# Designing an antibody Fv against a Sulfobacillus PTS EIIA type-4 domain-containing protein

Target sequence: MTGILLVSHSKQLAEGLAQLLHGVAGEDLLIETVGGMKTLGVDATMVLEGVDDLTDLGCTTILIFGDLGSAFLAAETARDLMQGSVDIRVVDAPFVEGSLAACMVLSMGSSAEEAITAAEEAYQIRKR

Starting Fv, with heavy chain (HC) and light chain (LC) each numbered sequentially: VH: DVQLQESGPGLVKPSQSLSLTCTVTGYSITSNRYWNWIRQFPGNELEWMGYIDSDGDTYYNPSLKSRISITRDTSKNQFFLQLNPVTTEDTATYYCARTVSTPALFLYWGQGTLVTVSA VL: DIKMTQSPSLMSASPGEKVTMTCSASSSISSVYWYQQKPRSSPKPWIYLTSKLVSGVPARFSGSGSGTSYSLTISSMEAEDAATYYCQQGSSYPLTFGAGTKLEIK

This is the structural model for those sequences.
């Protein structure tokens, strides 16, 4: 089962995105969020907490999206600390457009690989 | 691993205050989570009592009205239940539990602590 | 408040039997959550989002339903499945549980 982890410097931003993804792609998608609360920021420990929750829910593959470059660094650090014990994919995609594309693909029953490809292609699509 | 452990007096007199502590290990209570109290009555009925979120904001079951207070001490990684005043109908096993940030699933539970309200 | 009604309150099954228990909501909900509880233990999360198994739950368990009507099914009863099962709605506060279905082994 594939889960989504939204990693943001702001937990409120990640939660808002999760609400959008559930509203558009379906509430049966498994989405978890991590991020700073009153103090902005995110680190590898927070990411590991999100990974543990998704693993306990039965996820075998986790797609991670980050809001900024340092969120990607935190996610990559967490993945490396797990040493392959969980299939963690840090997806190089826009936070909103990429995660939405991935969730739409997953909701249709497509593979995690197809979802990653759809998410990565979001960089090529301009709003104007 | 997340562990939750309830502690507090097992016996409370009617009209007094029930106070319980949940000690959390393995994760910070300030991470993106909802920290709940749930009780189970002698007839096995479960009641969600309320939560404190990672920001310290609370939400309570209306059935408990102004009798309930949930607080926390982030330096000790603990959150607390206060129920005041209590009656014998508040006799139950009290659990602390954590939800995940998106679904309303209680993923992690403490072992529970029995509180008897008796004269 | 959304009332969750479980049926039956008590049932028995022999090893290998198919078991089905039901949970109904007083108004439409998006999904249900199921917990397994054994004596002197806390409830364990078992099924979430109606049909998804929590990690470690045996594949003989399944969940289904929509709207106001949901069920938990065990395809082939095993002795370790004897427990009380609770359903819970997460669509509206206060979060509410069913009264439980106690499942015994014959």
């Amino acid at each position: 089962m594939t889960g989504i982890l939204l990693v943001s410097h702001s937990k409120q931003l990640a939660e808002g995105l999760a609400q959008l993804l559930h509203g558009v792609a379906g509430e049966d998608l498994l989405i978890e969020t991590v991020g700073g609360m009153k103090t902005l920021g995110v680190d590898a420990t927070m990411v590991l907490e999100g990974v543990d929750d998704l693993t306990d829910l039965g996820c075998t593959t986790i797609l991670i999206f980050g809001d900024l470059g340092s969120a990607f660094l935190a996610a990559e650090t967490a993945r490396d600390l797990m040493q392959g014990s969980v299939d963690i994919r840090v997806v190089d995609a826009p936070f909103v457009e990429g995660s939405l594309a991935a969730c739409m693909v997953l909701s249709m029953g497509s593979s995690a690989e197809e979802a990653i490809t759809a998410a990565e292609e979001a960089y090529q699509i301009r709003k104007r | 691993d997340v562990q939750l452990q309830e502690s507090g007096p097992g016996l409370v007199k009617p009209s007094q205050s029930l106070s319980l502590t949940c000690t959390v290990t393995g994760y910070s209570i300030t991470s993106n989570r909802y920290w709940n109290w749930i009780r189970q009555f002698p007839g096995n009925e479960l009641e969600w009592m309320g939560y404190i979120d990672s920001d310290g904001d609370t939400y309570y079951n209306p059935s408990l009205k102004s009798r309930i207070s949930i607080t926390r001490d982030t330096s000790k990684n603990q959150f607390f239940l206060q129920l005041n005043p209590v009656t014998t109908e508040d006799t139950a096993t009290y659990y602390c539990a954590r939800t995940v940030s998106t679904p309303a699933l209680f993923l992690y539970w403490g072992q529970g602590t029995l509180v008897t309200v008796s004269a | 408040d959304i009332k969750m009604t479980q049926s039956p309150s008590l049932m028995s099954a022999s090893p290998g039997e198919k078991v089905t228990m039901t949970c109904s909501a007083s108004s439409s909900i998006s999904s249900v959550y199921w917990y397994q509880q054994k004596p002197r233990s806390s409830p364990k999360p078992w099924i979430y989002l109606t049909s998804k198994l929590v990690s470690g739950v045996p594949a003989r368990f399944s969940g289904s339903g929509s709207g106001t009507s949901y069920s938990l099914t065990i395809s082939s009863m095993e002795a370790e499945d004897a427990a009380t099962y609770y359903c819970q709605q997460g669509s509206s506060y206060p979060l509410t549980f069913g009264a439980g279905t106690k499942l015994e082994i014959k």

Every structure here, and every gain, loss or lack of effect, is a computed estimate rather than a measurement.

## Mutant 1: HC S54I and D55Y

In CDR-H2, HC S54 hydrogen-bonds to target K11, HC D55 uses its backbone to bond with target K38, and both lie against target M37. What happens when they become larger and more hydrophobic?

Result: Predicted binding is much weaker, and the starting design remains the parent. No reliable pose emerges, so contacts cannot explain the loss or assign it to either change.

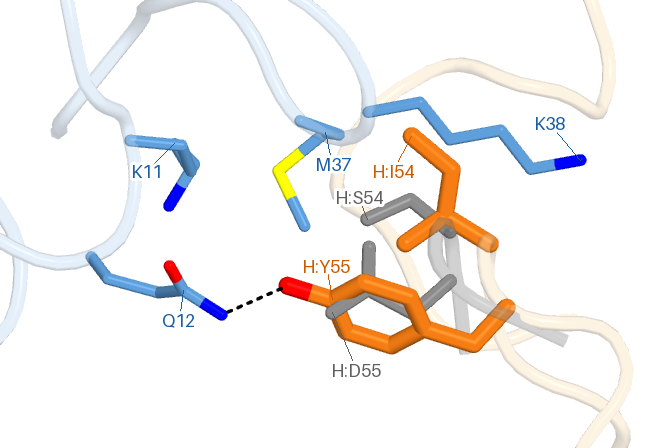
HC S54I and D55Y near target K11, M37 and K38, with old side chains gray, new ones orange and target residues blue. In every panel, a dashed line is a polar contact in that particular model; the description keeps to bonds found in a majority of the models.

## Mutant 2: HC W35Y

HC W35, in CDR-H1, has no consistent contact with the target. Does a smaller aromatic ring matter here?

Result: The mutant ranks far better and becomes the parent. The tyrosine only grazes target E49, but HC R98 gains a salt bridge to that residue, and HC Y27 settles against target T45 and L48. The benefit is probably indirect, with the smaller ring letting nearby loops fit this helix more closely.

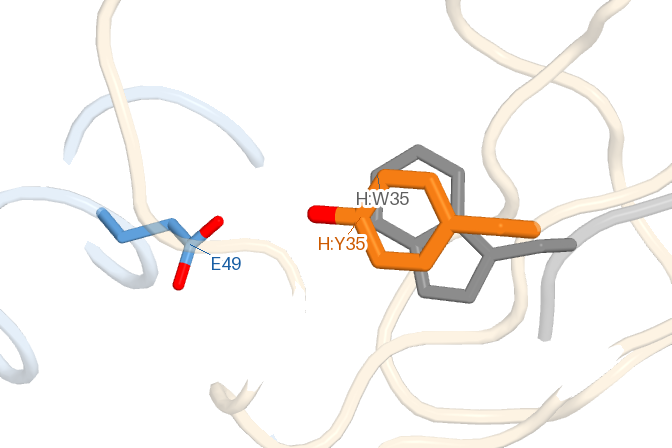
HC W35Y with target E49.

## Mutant 3: HC S101F

HC S101, in CDR-H3, hydrogen-bonds to E32 and T33 on a target strand. How does phenylalanine fare in its place?

Result: It underperforms badly in silico and is dropped. The ring rests on target L30, I31 and L57, and the backbone bond to E32 survives. However, the serine's other bonds vanish, as do those from HC N32 to target T33. Hydrophobic packing seems a poor substitute for this polar network.

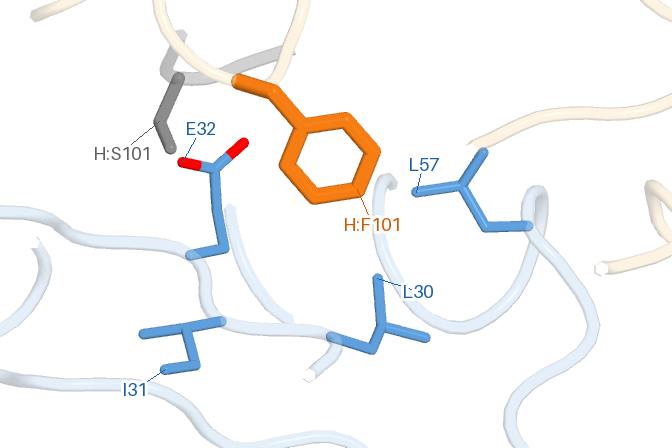
HC S101F with target L30, I31, E32 and L57, the old binder laid onto the new pose.

## Mutant 4: HC Y59E

HC Y59, in CDR-H2, makes no lasting contact with the target. What does a negative charge do here?

Result: The change is predicted to be harmless, but brings no gain, so the parent stays. Glutamate does not engage the target either, which suggests that the position lies outside the interface.

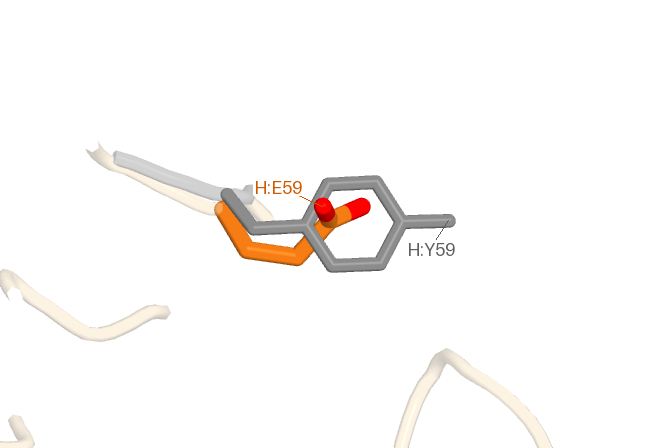
HC Y59E, with no target residue close enough to be drawn.

## Mutant 5: HC Y27F and T102R

HC Y27, in CDR-H1, lies against target T45, L48 and E49 and hydrogen-bonds to D52. HC T102, in CDR-H3, just brushes target E32. What comes of removing the tyrosine's hydroxyl while adding an arginine?

Result: The pair ranks worse and is not kept. HC R102 reaches target H22 and forms a salt bridge with E27, but HC F27 retains only target E49, and HC R98 loses its bridge to that residue. Losses along the helix may outweigh the new contacts, though neither change is tested alone.

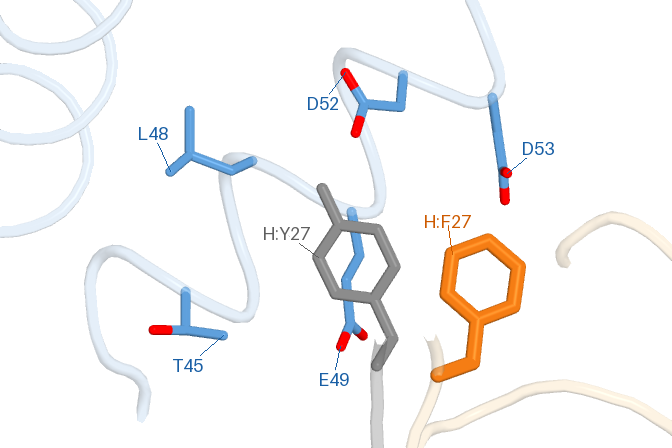
HC Y27F with target T45, L48, E49, D52 and D53.

## Mutant 6: HC Y34Q and LC V54L

HC Y34, in CDR-H1, skims target K11 and E15, while LC V54, in CDR-L2, skims target D56 and L57. How do glutamine and leucine compare?

Result: Predicted binding is far weaker, and the parent stands. LC L54 now packs against target L57, while HC Q34 finds no regular partner. HC Y27 slips off target T45 and L48, and HC S101 loses its bond to the target T33 backbone. The loops may have shifted, but the contacts do not reveal which change is responsible.

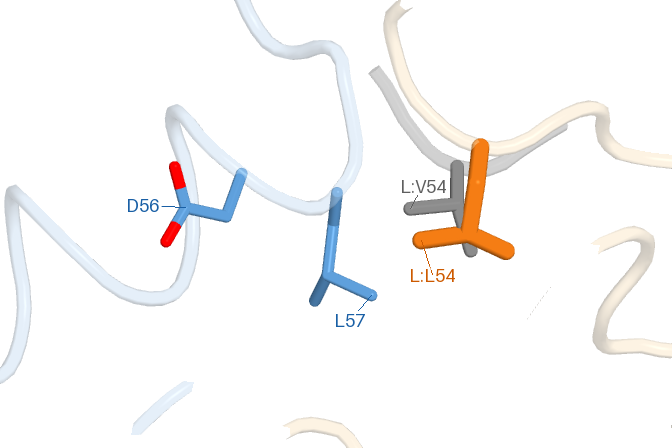
LC V54L with target D56 and L57.

## Mutant 7: HC V100G

HC V100, in CDR-H3, sits against target E32. What follows from removing its side chain?

Result: The change is predicted to be very harmful and is discarded. Glycine hardly reaches target E32 or D53, and packing is also lost at HC Y27 and S54. A branched side chain probably fills space here and steadies the loop.

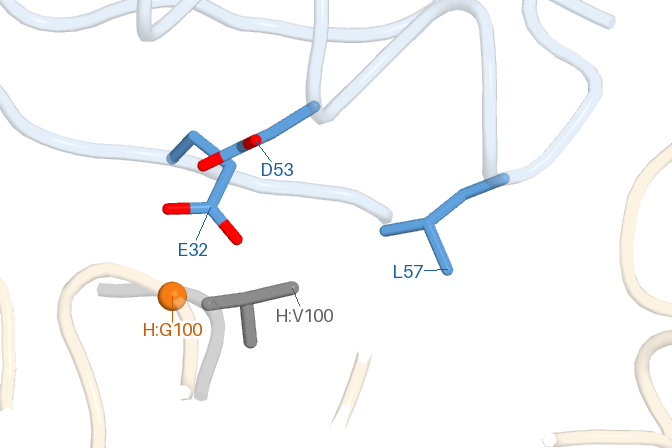
HC V100G with target E32, D53 and L57.

## Mutant 8: HC R98T

HC R98, in CDR-H3, forms salt bridges with target E49 and D53. How does a short, neutral threonine do?

Result: This mutant ranks far worse, leaving the parent in place. Its pose is too uncertain to read. Threonine has neither the reach nor the charge to pair with these acids, which plausibly accounts for the loss.

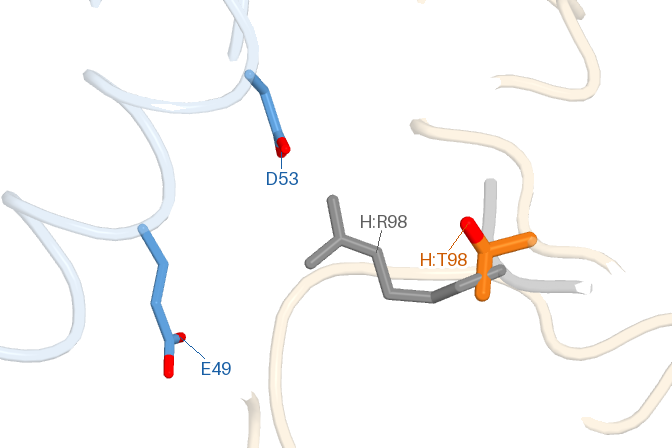
HC R98T with target E49 and D53.

## Mutant 9: HC P103L

HC P103, in CDR-H3, has no stable contact with the target. What is the effect of trading its rigid ring for leucine?

Result: The mutant outperforms the parent in silico and replaces it. Leucine only lightly meets target L30, E32 and L57. Beside it, HC T102 gains a hydrogen bond to the target I31 backbone, and HC S101 regains one to target T33. Removing proline may free the loop to align with the strand.

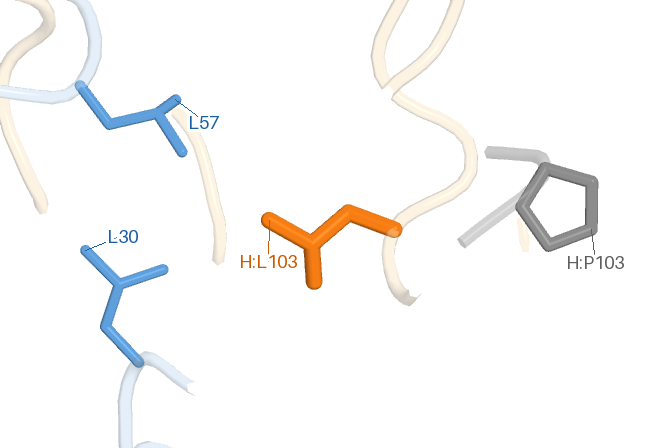
HC P103L with target L30 and L57, the old binder laid onto the new pose.

## Mutant 10: HC T102S

HC T102 now hydrogen-bonds to target E32 and the backbone of I31. Does its methyl group matter?

Result: Predicted binding is essentially unchanged, and the parent keeps its threonine. Serine makes the same bonds, so the hydroxyl and backbone appear to do the work.

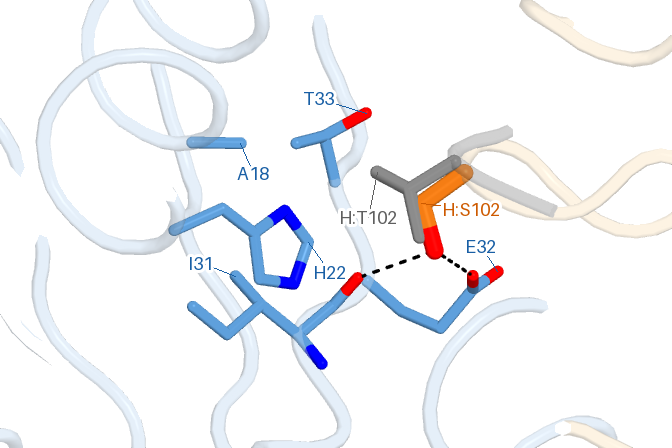
HC T102S with target H22, I31, E32 and T33.

## Mutant 11: HC D55N and S101G

In the parent, HC D55 forms a salt bridge with target K11, and HC S101 bonds to target E32 and T33. What happens without the charge of one and the side chain of the other?

Result: The mutant underperforms by a wide margin in silico and is set aside. HC N55 lies against target K38 with no bridge to K11, and HC G101 keeps only the backbone bond to target E32. Either change could contribute, although losing the serine's hydroxyl is a feature shared with HC S101F.

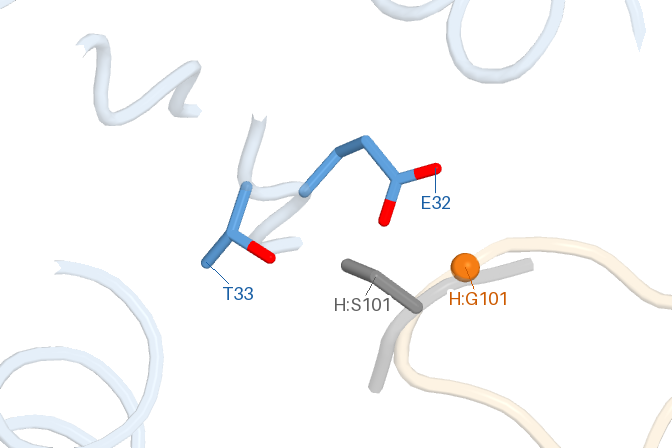
HC S101G with target E32 and T33.

## Mutant 12: HC R33S

HC R33, in CDR-H1, forms salt bridges with target E32 and D53 and hydrogen-bonds to the T33 backbone. How does a small polar residue compare?

Result: Predicted binding is much weaker, so arginine stays. Serine makes no persistent contact, and new bonds elsewhere, such as HC N32 to target E15, do not compensate. Arginine's length and charge probably let it span the target's strand and helix.

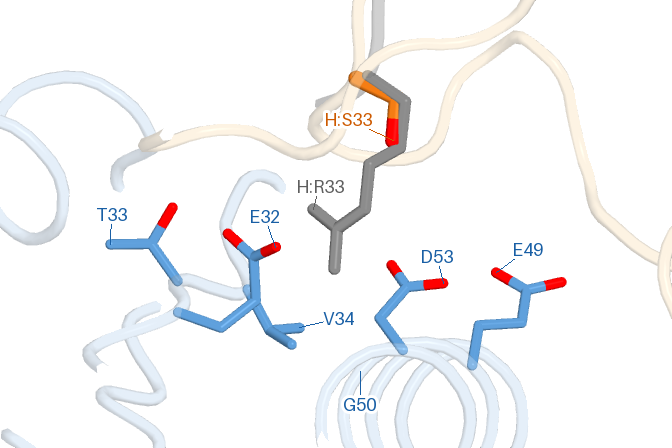
HC R33S with target E32, T33, E49 and D53.

## Mutant 13: HC R33Y and LC Y48I

HC R33 pairs with target E32 and D53. LC Y48, in the framework, rests on target L30 and L57 and hydrogen-bonds to the L57 backbone. What do tyrosine and isoleucine make of these sites?

Result: Together they are predicted to be very harmful, and neither is kept. HC Y33 hydrogen-bonds to target D53 but cannot form salt bridges, while LC I48 retains only the packing against target L57. Both sites give up contacts, so this mutant cannot apportion the loss.

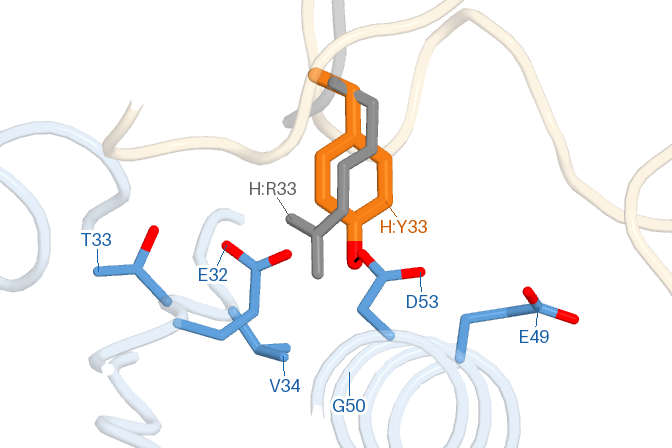
HC R33Y with target E32, T33, E49 and D53.

## Mutant 14: HC Y108F

HC Y108, in CDR-H3, hydrogen-bonds to target D53 and D56 and leans on D56. How does the ring fare without its hydroxyl?

Result: The mutant ranks far worse, and the parent is retained. Phenylalanine scarcely meets either aspartate, and HC Y27 loses target T45 and L48. The hydroxyl probably anchors the ring on an acidic surface that offers little to a purely hydrophobic group.

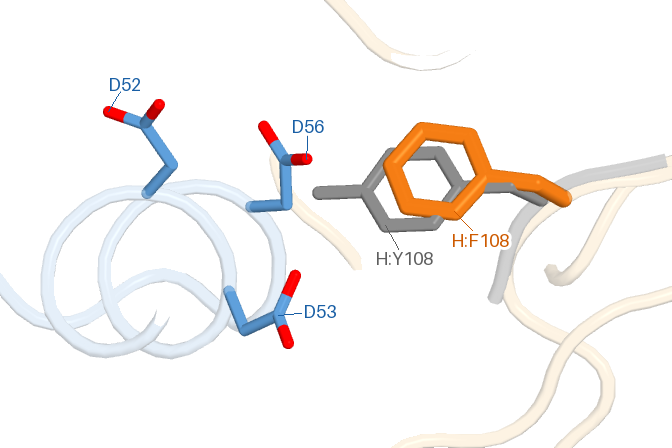
HC Y108F with target D52, D53 and D56.

## Mutant 15: HC L107Q

HC L107, in CDR-H3, nestles against target D53, D56 and L57. What does a polar side chain of similar size do?

Result: Predicted binding is weaker, so leucine remains. Glutamine bonds to the target D53 backbone and still meets L57, but neither it nor HC Y108 packs against target D56. Close nonpolar packing seems worth more here than the added bond.

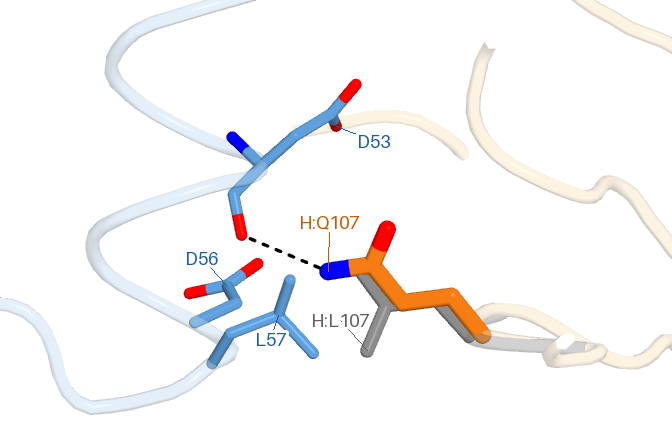
HC L107Q with target D53, D56 and L57.

## Mutant 16: HC R33Y

HC R33 links target E32, T33 and D53. What does tyrosine do here when LC Y48 is left intact?

Result: It underperforms heavily in silico and is not adopted, so this change alone is enough for a large loss. Tyrosine packs against target E49 and D53, and bonds to D53 and the backbones of E49 and G50. Like serine, though, it forfeits the salt bridges and the strand contacts, pointing to a need for a long, positive side chain.

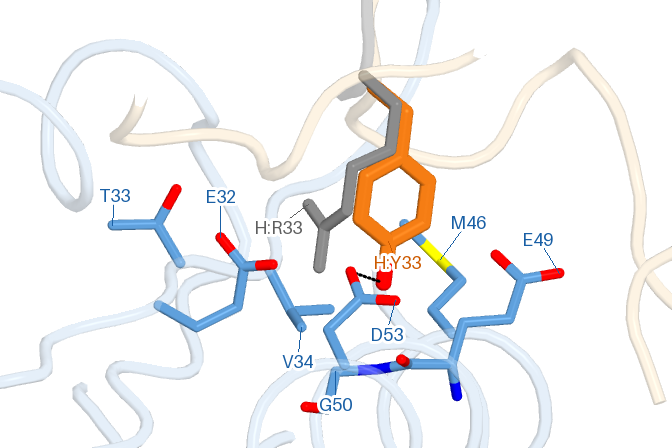
HC R33Y with target E32, T33, E49, G50 and D53.

## Mutant 17: HC Y34P and V100T

HC Y34 only brushes target E15, while HC V100 rests against target E32 and D53. What happens with proline at the first site and threonine at the second?

Result: Predicted binding is stronger, and both changes are carried forward. HC T100 keeps valine's branched shape and its packing against target E32, and adds a hydrogen bond to it. HC P34 has no steady partner but may reshape CDR-H1, where HC R33 now also lies against target E49. HC L103 settles onto target L57. Neither change can be credited alone.

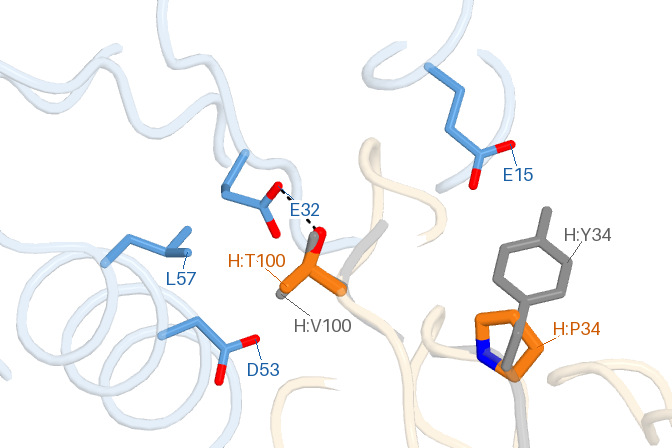
HC Y34P and V100T with target E15, E32, D53 and L57.

## What this target wants from a binder

The best design overall is mutant 17, which carries HC Y34P, W35Y, V100T and P103L. It ranks far better than the starting Fv and has a confidently predicted interface.

Final sequence: VH: DVQLQESGPGLVKPSQSLSLTCTVTGYSITSNRPYNWIRQFPGNELEWMGYIDSDGDTYYNPSLKSRISITRDTSKNQFFLQLNPVTTEDTATYYCARTTSTLALFLYWGQGTLVTVSA VL: DIKMTQSPSLMSASPGEKVTMTCSASSSISSVYWYQQKPRSSPKPWIYLTSKLVSGVPARFSGSGSGTSYSLTISSMEAEDAATYYCQQGSSYPLTFGAGTKLEIK

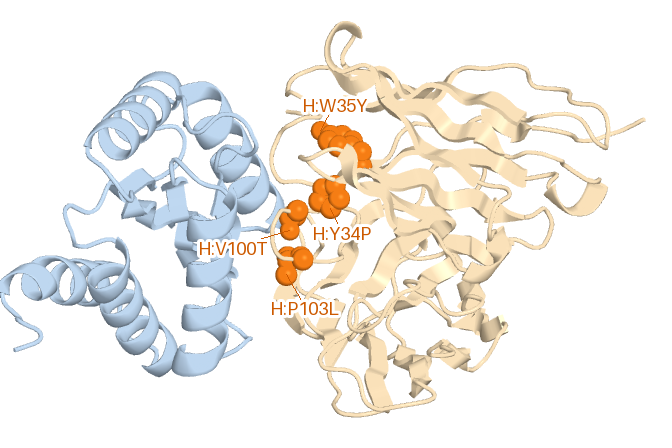
The whole final complex, with the target pale blue, the binder pale orange and side chains that differ from the start as orange spheres.

The predictions favor positive charge and hydrogen-bond donors facing the target's acidic surface. Arginines at HC 33 and 98 pair with target E32, E49 and D53, and tyrosines at HC 27 and 108 offer hydroxyls to target D52, D53 and D56. Along the target strand from I31 to T33, small hydroxyl-bearing residues are favored: serine at HC 101, threonine or serine at HC 102, and branched threonine at HC 100, though that one is tested only alongside HC Y34P.

Around target L57, the models favor hydrophobic packing from leucines at HC 103 and 107, joined by LC Y48. Tyrosine is preferred to tryptophan at HC 35, apparently for its effect on neighboring residues.

The predictions argue against replacing either arginine with a neutral residue, removing the hydroxyl at HC 108, putting glycine at HC 100 or glutamine at HC 107, and adding bulk at HC 101 or at HC 54 and 55 together. New contacts generally fail to pay off when they displace the salt bridges and strand hydrogen bonds already in place.